The surface that this nanobody covered on its target, an ABM domain-containing protein from Actinomycetota, was made of strands flanked by helices and loops. It combined aliphatic and aromatic side chains with a scattering of charged ones. All structures and binding effects described here were computed, not measured.

Target sequence: MPEPREPAFVVSSEVHVEVDGADGLEGAFRDRLGAVDGWPGFRHLEVWRDVTRPGQYLMVSWWDAREDWVAYMRSDAHGRSHARMPDDPAPRAAGVRRWELVAE

Starting nanobody sequence: QVQLVESGGGLVQAGGSLRLSCAASGSISLILRMGWYRQAPGKQRELVAAISLGGKPRYADSVKGRFTISRDNAKNTVYLQMNSLKPGDTAVYYCNLRAIPFLMQEEYWGQGTQVTVSS

Modelled complex:
Amino acid sequence: MPEPREPAFVVSSEVHVEVDGADGLEGAFRDRLGAVDGWPGFRHLEVWRDVTRPGQYLMVSWWDAREDWVAYMRSDAHGRSHARMPDDPAPRAAGVRRWELVAE
Amino acid sequence: QVQLVESGGGLVQAGGSLRLSCAASGSISLILRMGWYRQAPGKQRELVAAISLGGKPRYADSVKGRFTISRDNAKNTVYLQMNSLKPGDTAVYYCNLRAIPFLMQEEYWGQGTQVTVSS
Repeated sequence: MPEPREPAFVVSSEVHVEVDGADGLEGAFRDRLGAVDGWPGFRHLEVWRDVTRPGQYLMVSWWDAREDWVAYMRSDAHGRSHARMPDDPAPRAAGVRRWELVAE
Repeated sequence: QVQLVESGGGLVQAGGSLRLSCAASGSISLILRMGWYRQAPGKQRELVAAISLGGKPRYADSVKGRFTISRDNAKNTVYLQMNSLKPGDTAVYYCNLRAIPFLMQEEYWGQGTQVTVSS
């Protein structure tokens, strides 16, 4: 029996693209998933396609702990601040949810 | 970190042309959409043109037939060719990028470039 892993901290985020780009997106996801590495506390990434809404995807990532995901978000926040327009509210990524394992 | 560099704005006579460009640089895994918005003083920001990952362009009705959007994926650059310019096209034009830098979709904006069309 494999050893039980520490419960993961899980984040899901929505991605929407126009239908004309969906095949290119899926190819790009496969290429990028093979190249994803090295973030402290990052475990795994999956990308799911909504079977009823064309162009709608869910990215799901598994982390050792919430603090690791927060550190990643802080590393990315500088880029969002740079992109923010004057007098515009800072946008949050729509459809981001955070999950803890309660059963398996 | 993503950076957008816009260029090509300026002052032009009605009927003239300008070409805007916007180059994206930084840690970008995938660019989903590039586009241009504009905002005139006292008005809401409006979409001018966008181009999808698949290369399909989309235009505001007010610019169809006069403006052409294109992208160069090798350079991560989007262009807006603006022909037959009218005084009503006067605005600050903003480059917009929708991308996945690593694990999440993010949206980025340029600092804007002024386009002024004199009668």

Numbering runs sequentially along each chain rather than by an antibody scheme. Every swap was made in the binder, on the best design so far, called the current lead.

Trial 1 paired Ser29→Asp in CDR1 with Phe102→His in CDR3. The serine had touched target Arg32, and the phenylalanine target Val36, Trp39 and Tyr72. Predicted binding was essentially unchanged, and the starting design stayed in place. Asp29 lay against target Leu33, while His102 hydrogen-bonded to target Ser75 and Asp76. These polar contacts may have offset lost hydrophobic ones.

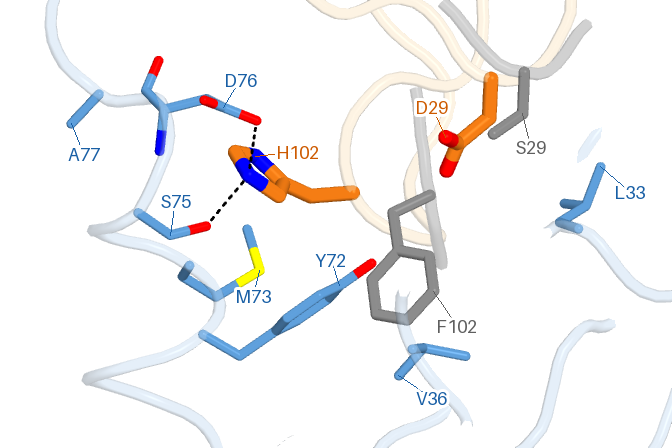
Phe102→His and Ser29→Asp are shown near target Leu33, Tyr72 and Asp76, with old side chains gray, new ones orange and target residues blue. Each close-up shows one of several predicted models, with close polar atoms joined by dashes; the discussion ignores those that don't recur across predictions.

Trial 2 made Ser29→Gln, beside target Arg32, and Tyr108→Phe in CDR3, beside target Gly79. The variant ranked about level with the current lead and was not kept. Gln29 still met Arg32, and Phe108 extended to target Arg80 and Ser81, so a wider footprint did not ensure a predicted gain.

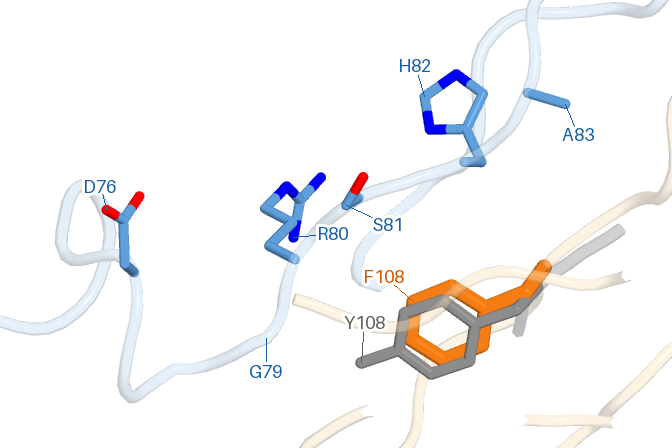
Tyr108→Phe is shown with target Gly79, Arg80 and Ser81.

In trial 3, Leu30→Ala and Leu32→Gln replaced CDR1 residues resting on target Ala28 and Val17, respectively. The predicted loss was large, and no reliable binding arrangement emerged. Shrinking one leucine and making the other polar probably weakened a hydrophobic patch, though either swap could have been responsible.

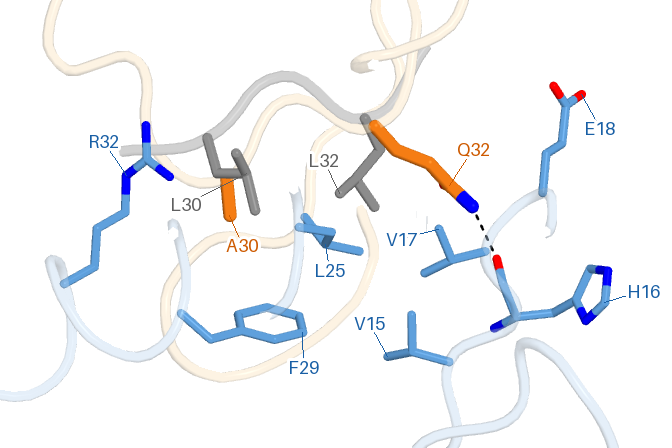
Leu32→Gln and Leu30→Ala are shown near target Val17, Leu25 and Phe29.

Trial 4 combined Gly54→Val in CDR2 with Phe102→Val and Gln105→Trp in CDR3. The glycine had grazed target Asp20 and Gly21, and the phenylalanine had met target Val36, Trp39 and Tyr72. The glutamine had rested on target Val15 and hydrogen-bonded to the backbone of target His16. This variant ranked lower. Val54 touched Gly21, Val102 lacked the Trp39 contact, and Trp105 bonded to the backbone of target Glu14 instead. Giving up the glutamine's contacts was one plausible cost.

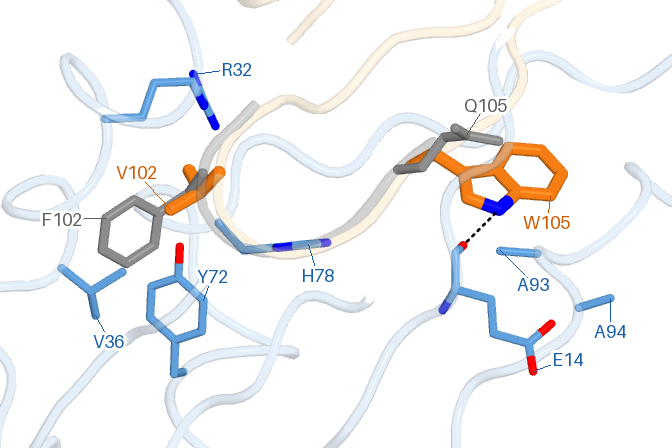
Phe102→Val and Gln105→Trp are shown with target Glu14, Val36, Tyr72 and Ala93.

Trial 5 introduced Leu30→Glu, Leu32→Met and Glu106→Gln. The leucines had contacted target Ala28 and Val17, and the CDR3 glutamate had formed a salt bridge with target Arg80. Predicted binding was much weaker, and the binder could not be placed with confidence. Putting a charge against a nonpolar surface may have hurt, as may neutralizing the salt bridge.

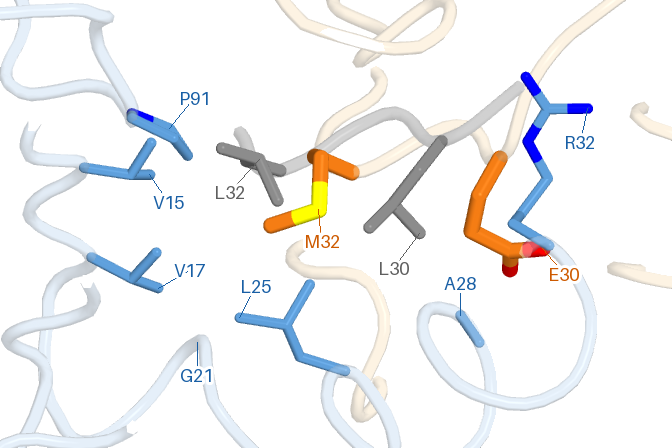
Leu32→Met and Leu30→Glu are shown near target Val17, Leu25 and Ala28.

Trial 6 brought together Leu30→Ile, Arg98→Gln and Phe102→Thr. The leucine had touched target Ala28, the CDR3 arginine had only brushed target His16, and the phenylalanine had lain against target Val36, Trp39 and Tyr72. The result was a predicted gain, and all three swaps entered the current lead. Ile30 spread across target Ala28, Phe29 and Arg32, Thr102 hydrogen-bonded to Tyr72, and Gln98 made no lasting contact. A closer hydrophobic fit on the helix and the new hydrogen bond could both have helped.

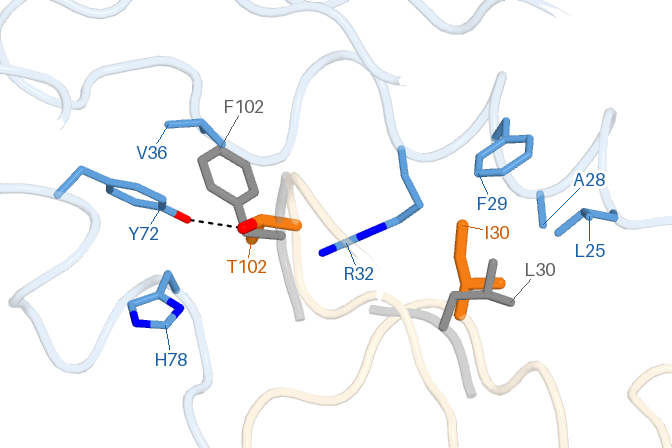
Phe102→Thr and Leu30→Ile are shown with target Ala28, Phe29, Arg32, Val36 and Tyr72.

Trial 7 tested Arg58→Lys in CDR2, Thr102→Asn and Tyr108→Pro. The arginine had formed a salt bridge with target Glu18. The threonine had contacted target Ala35, Val36 and Tyr72, and the tyrosine target Ser81 and the Gly79 backbone. The design ranked far lower and had no dependable modelled position. Proline restricts the backbone and might have distorted CDR3, but the other swaps could not be cleared.

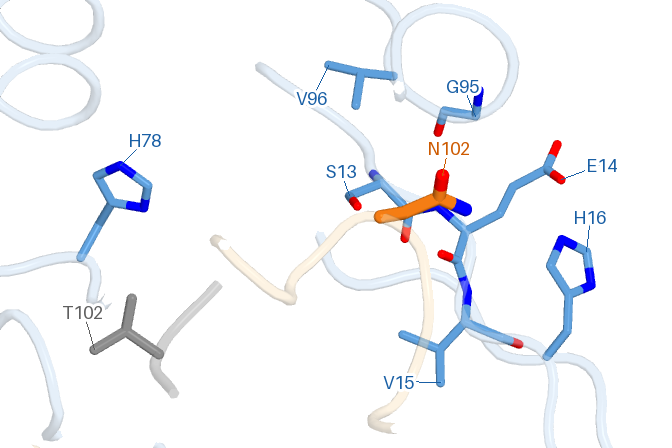
Thr102→Asn is shown with the variant laid onto the earlier design's pose, alongside target Val15, His16 and His78.

Trial 8 altered CDR3 through Ile100→Tyr, Leu103→Ile and Met104→Gln. On the target, Ile100 had touched Val15, Phe29 and Met59; Leu103 had touched Val36, Leu45, Trp63 and Tyr72; and Met104 had touched Met73 and Val96. Predicted binding weakened. Tyr100 lost Val15, Ile103 lost Val36 and Trp63 while gaining Met73, and Gln104 set a polar amide against the same nonpolar partners. This region seemed sensitive to shape as well as hydrophobicity.

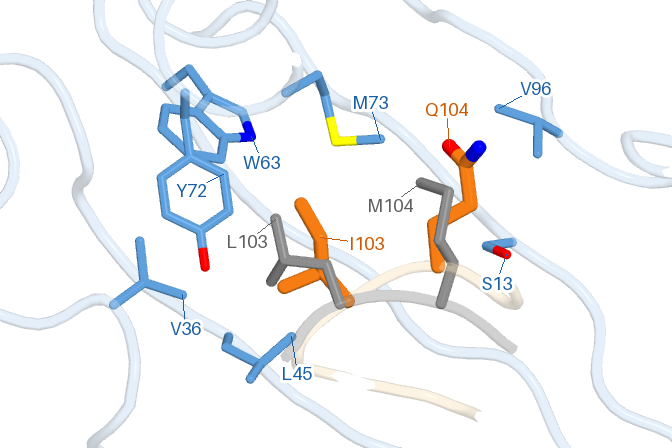
Leu103→Ile and Met104→Gln are shown among target Val36, Leu45, Tyr72, Met73 and Val96.

The swaps in trial 9 were Ser52→Trp in CDR2 and Gln105→Asp. The serine had been in marginal contact with target Asp20, and the glutamine had engaged target Val15 and the His16 backbone. A large predicted loss followed. Trp52 reached target Glu18 and Gly21, and Asp105 formed a salt bridge with target Arg92 but no bond to His16. Unlike glutamine, aspartate cannot donate a side-chain hydrogen bond, which may have mattered alongside tryptophan's bulk.

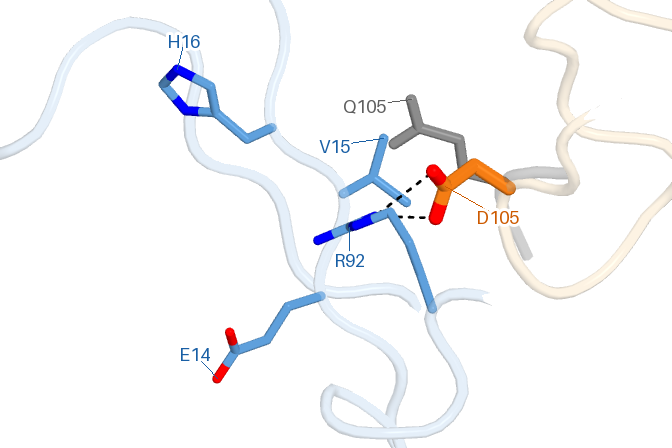
Gln105→Asp is shown with target Val15, His16 and Arg92.

Trial 10 made Pro101→Ala and Tyr108→Ser in CDR3. The proline had touched target His78 and Gly79 and made a backbone hydrogen bond with target Arg32. The tyrosine had contacted target Ser81 and the Gly79 backbone. The variant ranked higher and became the current lead. Neither new residue held a steady contact, although binder Gln1 now reached target Gly79 and Arg80, and binder Ile30 reached target Leu25. The contacts did not clearly explain the gain; the loop may have settled more easily.

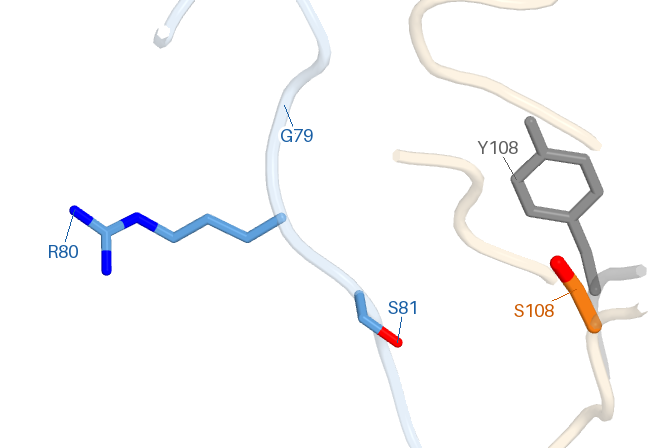
Tyr108→Ser is shown beside target Gly79, Arg80 and Ser81.

Trial 11 combined Gly54→Phe, Leu103→Val and Gln105→Asp. The glycine had skimmed target Gly21 and Asp23. The leucine had sat among target Val36, Leu45, Met59 and Tyr72, with a backbone hydrogen bond to target Ser13, and the glutamine had bonded to the target's His16 backbone. Predicted binding was far weaker, with no trustworthy model of the complex. Valine may have underfilled the leucine's pocket, though the other swaps were also suspects.

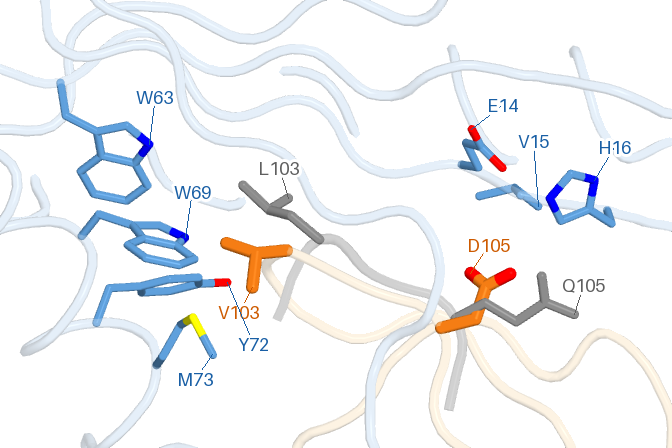
Leu103→Val and Gln105→Asp are shown with the variant laid onto the earlier design's pose, near target His16, Trp63 and Tyr72.

In trial 12, Lys56→Asn replaced a CDR2 residue salt-bridged to target Asp20, and Thr102→Arg replaced one resting on target Tyr72. The pair produced a predicted gain and was carried forward. The binder shifted, with Asn56 hydrogen-bonding to the Asp20 backbone and Arg102 both lying against target Met73 and bonding to its backbone. Arginine's long stem and polar tip can serve these two roles at once, but the gain could not be assigned to one swap.

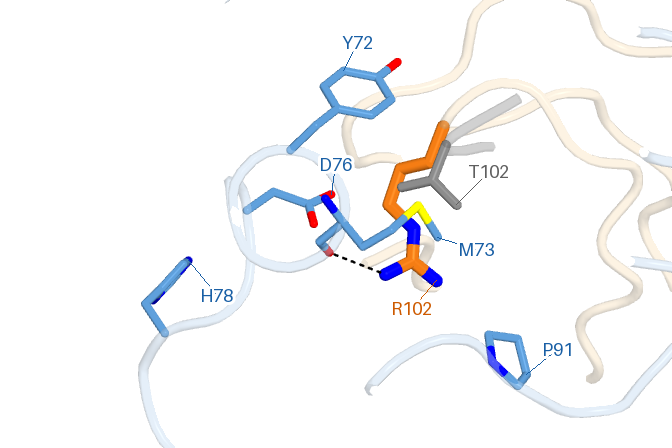
Thr102→Arg is shown near target Tyr72, Met73 and Asp76.

Trial 13 paired Gln105→Asp with Glu106→Phe. The glutamine had contacted target Val15 and the His16 backbone, while the glutamate by now had no regular partner. The design ranked lower. In a shifted arrangement, Phe106 touched target Pro91, and Asp105 kept Val15 but lost the hydrogen bond. Binder Gln98 bonded to the His16 backbone instead, apparently without making up for the changes, which also cost binder Asn56 its bond to target Asp20.

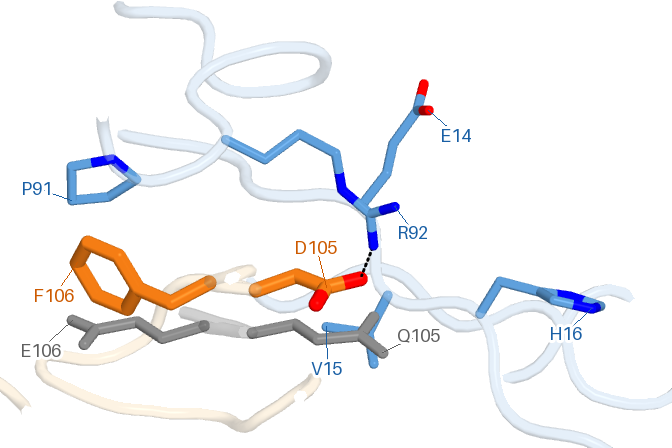
Gln105→Asp and Glu106→Phe are shown with target Val15, His16 and Pro91.

Trial 14 made Leu53→Gln, at a CDR2 contact with target Leu25, and Gln105→Leu, at the contact with target Val15 and His16. Predicted binding fell sharply. The binder moved, Gln53 only skimmed the surface around Leu25, and Leu105 lay against target Arg92 and Ala93. The likely problem was a polar group where nonpolar packing had been, a nonpolar group where a hydrogen bond had been, or both.

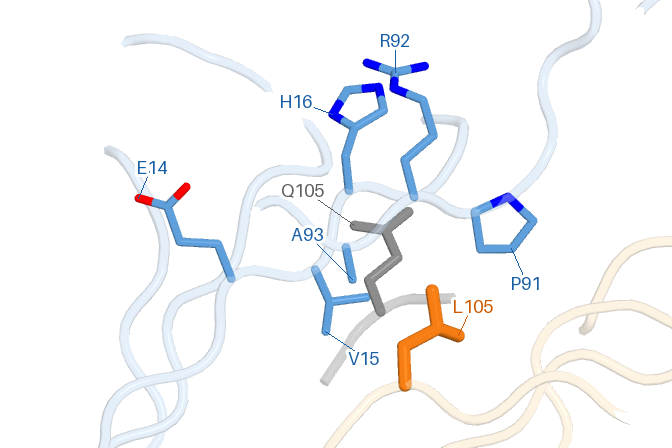
Gln105→Leu is shown with target Val15, His16, Arg92 and Ala93.

Trial 15 introduced Ile30→Val, Leu103→Gly and Met104→Leu. On the target, the isoleucine had covered Ala28, Phe29, Arg32 and Leu33; the leucine Val36, Leu45, Met59 and Tyr72; and the methionine Met73, Pro91 and Val96. The variant ranked much lower, and its placement was too uncertain to interpret. All three side chains became shorter, and glycine in particular would be expected to leave a cavity.

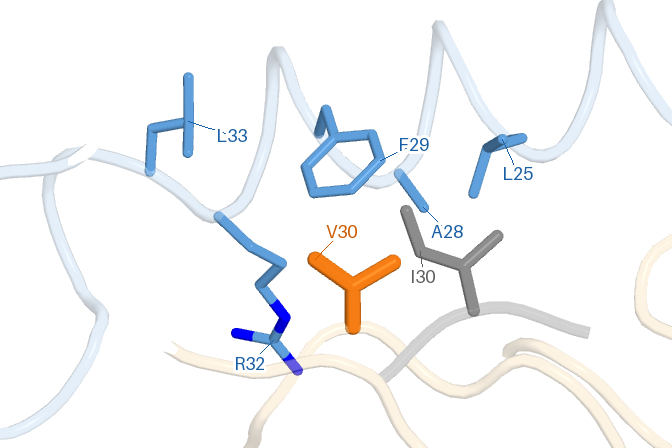
Ile30→Val is shown against target Ala28, Phe29, Arg32 and Leu33.

Trial 16 tested Ser29→Thr, Asn56→His and Leu103→Ile. The serine had lightly touched target Arg32 and Leu33, the asparagine had bonded to the target's Asp20 backbone, and the leucine had sat among target Val36, Leu45, Met59 and Tyr72. There was a large predicted loss. Thr29 made a backbone hydrogen bond with Arg32, His56 bonded to target Asp23 instead, and Ile103 kept the leucine's partners. The binder shifted, however, and its Arg102 lost the bond to target Met73. The displaced backbone bonds may have contributed, but the contacts did not fully explain so large a drop.

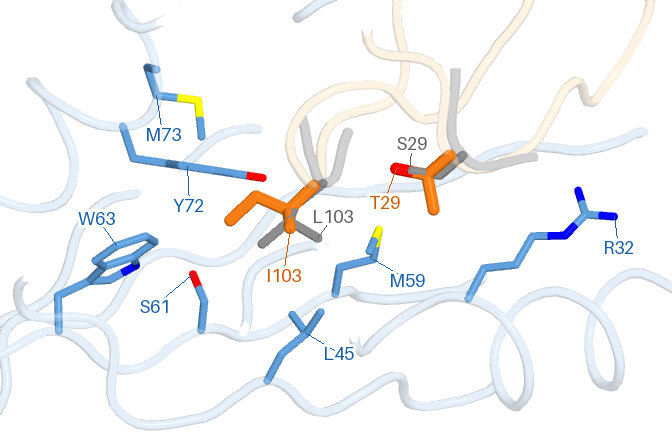
Leu103→Ile and Ser29→Thr are shown with target Arg32, Leu45, Met59 and Tyr72.

Trial 17 combined Leu53→Ile, next to target Leu25, with Leu103→Tyr, in the pocket of target Val36, Leu45, Met59 and Tyr72. Predicted binding was weaker. Ile53 kept Leu25 and added target Ala22. Tyr103 reached target Phe42 and Trp63 and bonded to the backbone of target Leu33, but lost Tyr72. Binder Leu32 also lost Leu25, so the larger ring may have been accommodated at the expense of packing elsewhere.

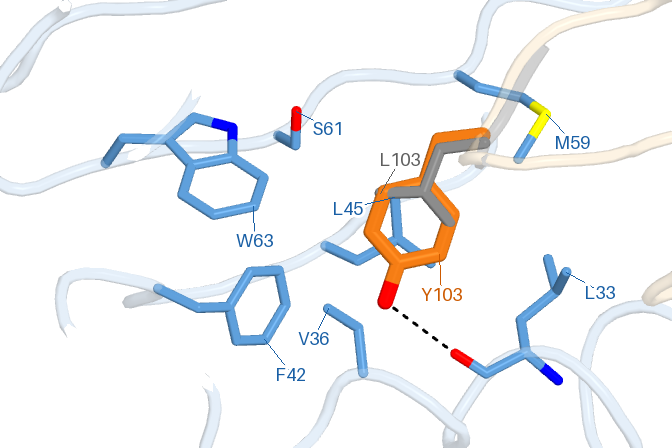
Leu103→Tyr is shown among target Leu33, Val36, Phe42, Leu45, Met59 and Trp63.

The best design overall came from trial 12. It ranked far higher than the start, had a confidently predicted interface, and carried Leu30→Ile, Lys56→Asn, Arg98→Gln, Pro101→Ala, Phe102→Arg and Tyr108→Ser.

Final nanobody sequence: QVQLVESGGGLVQAGGSLRLSCAASGSISIILRMGWYRQAPGKQRELVAAISLGGNPRYADSVKGRFTISRDNAKNTVYLQMNSLKPGDTAVYYCNLQAIARLMQEESWGQGTQVTVSS

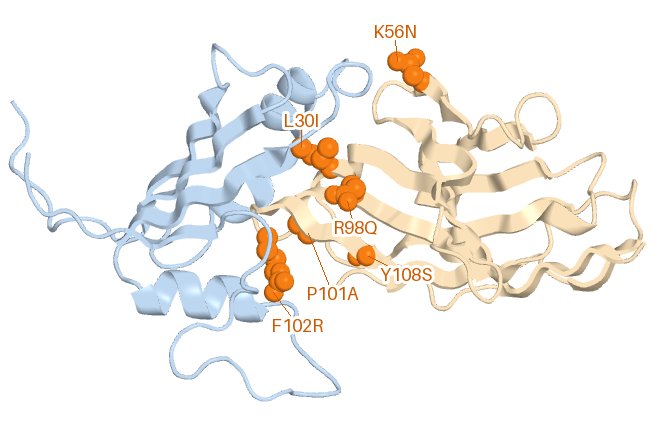
The whole final complex is shown with the target pale blue, the binder pale orange and the side chains that differ from the start as orange spheres.

Because swaps always came in groups, the preferences at single positions remain inferences. The predictions favor a hydrophobic CDR3 core: binder Ile100 on target Val15 and Met59, Leu103 among target Val36, Leu45, Met59 and Tyr72, and Met104 on target Met73, Pro91 and Val96. They also favor a second aliphatic patch, with binder Ile30 on the target helix bearing Ala28 and Phe29, and binder Leu32 and Leu53 around target Val17 and Leu25.

Around these patches, the predictions favor polar side chains that reach the target's backbone: binder Gln105 to His16, Asn56 to Asp20 and Arg102 to Met73. Binder Arg58 adds a salt bridge to target Glu18. Position 102 accepted varied chemistry, and small residues sufficed at 101 and 108. The predictions argue against shrinking the hydrophobic anchors or making them polar, and against replacing binder Leu103 or Gln105, since every variant that changed either ranked lower.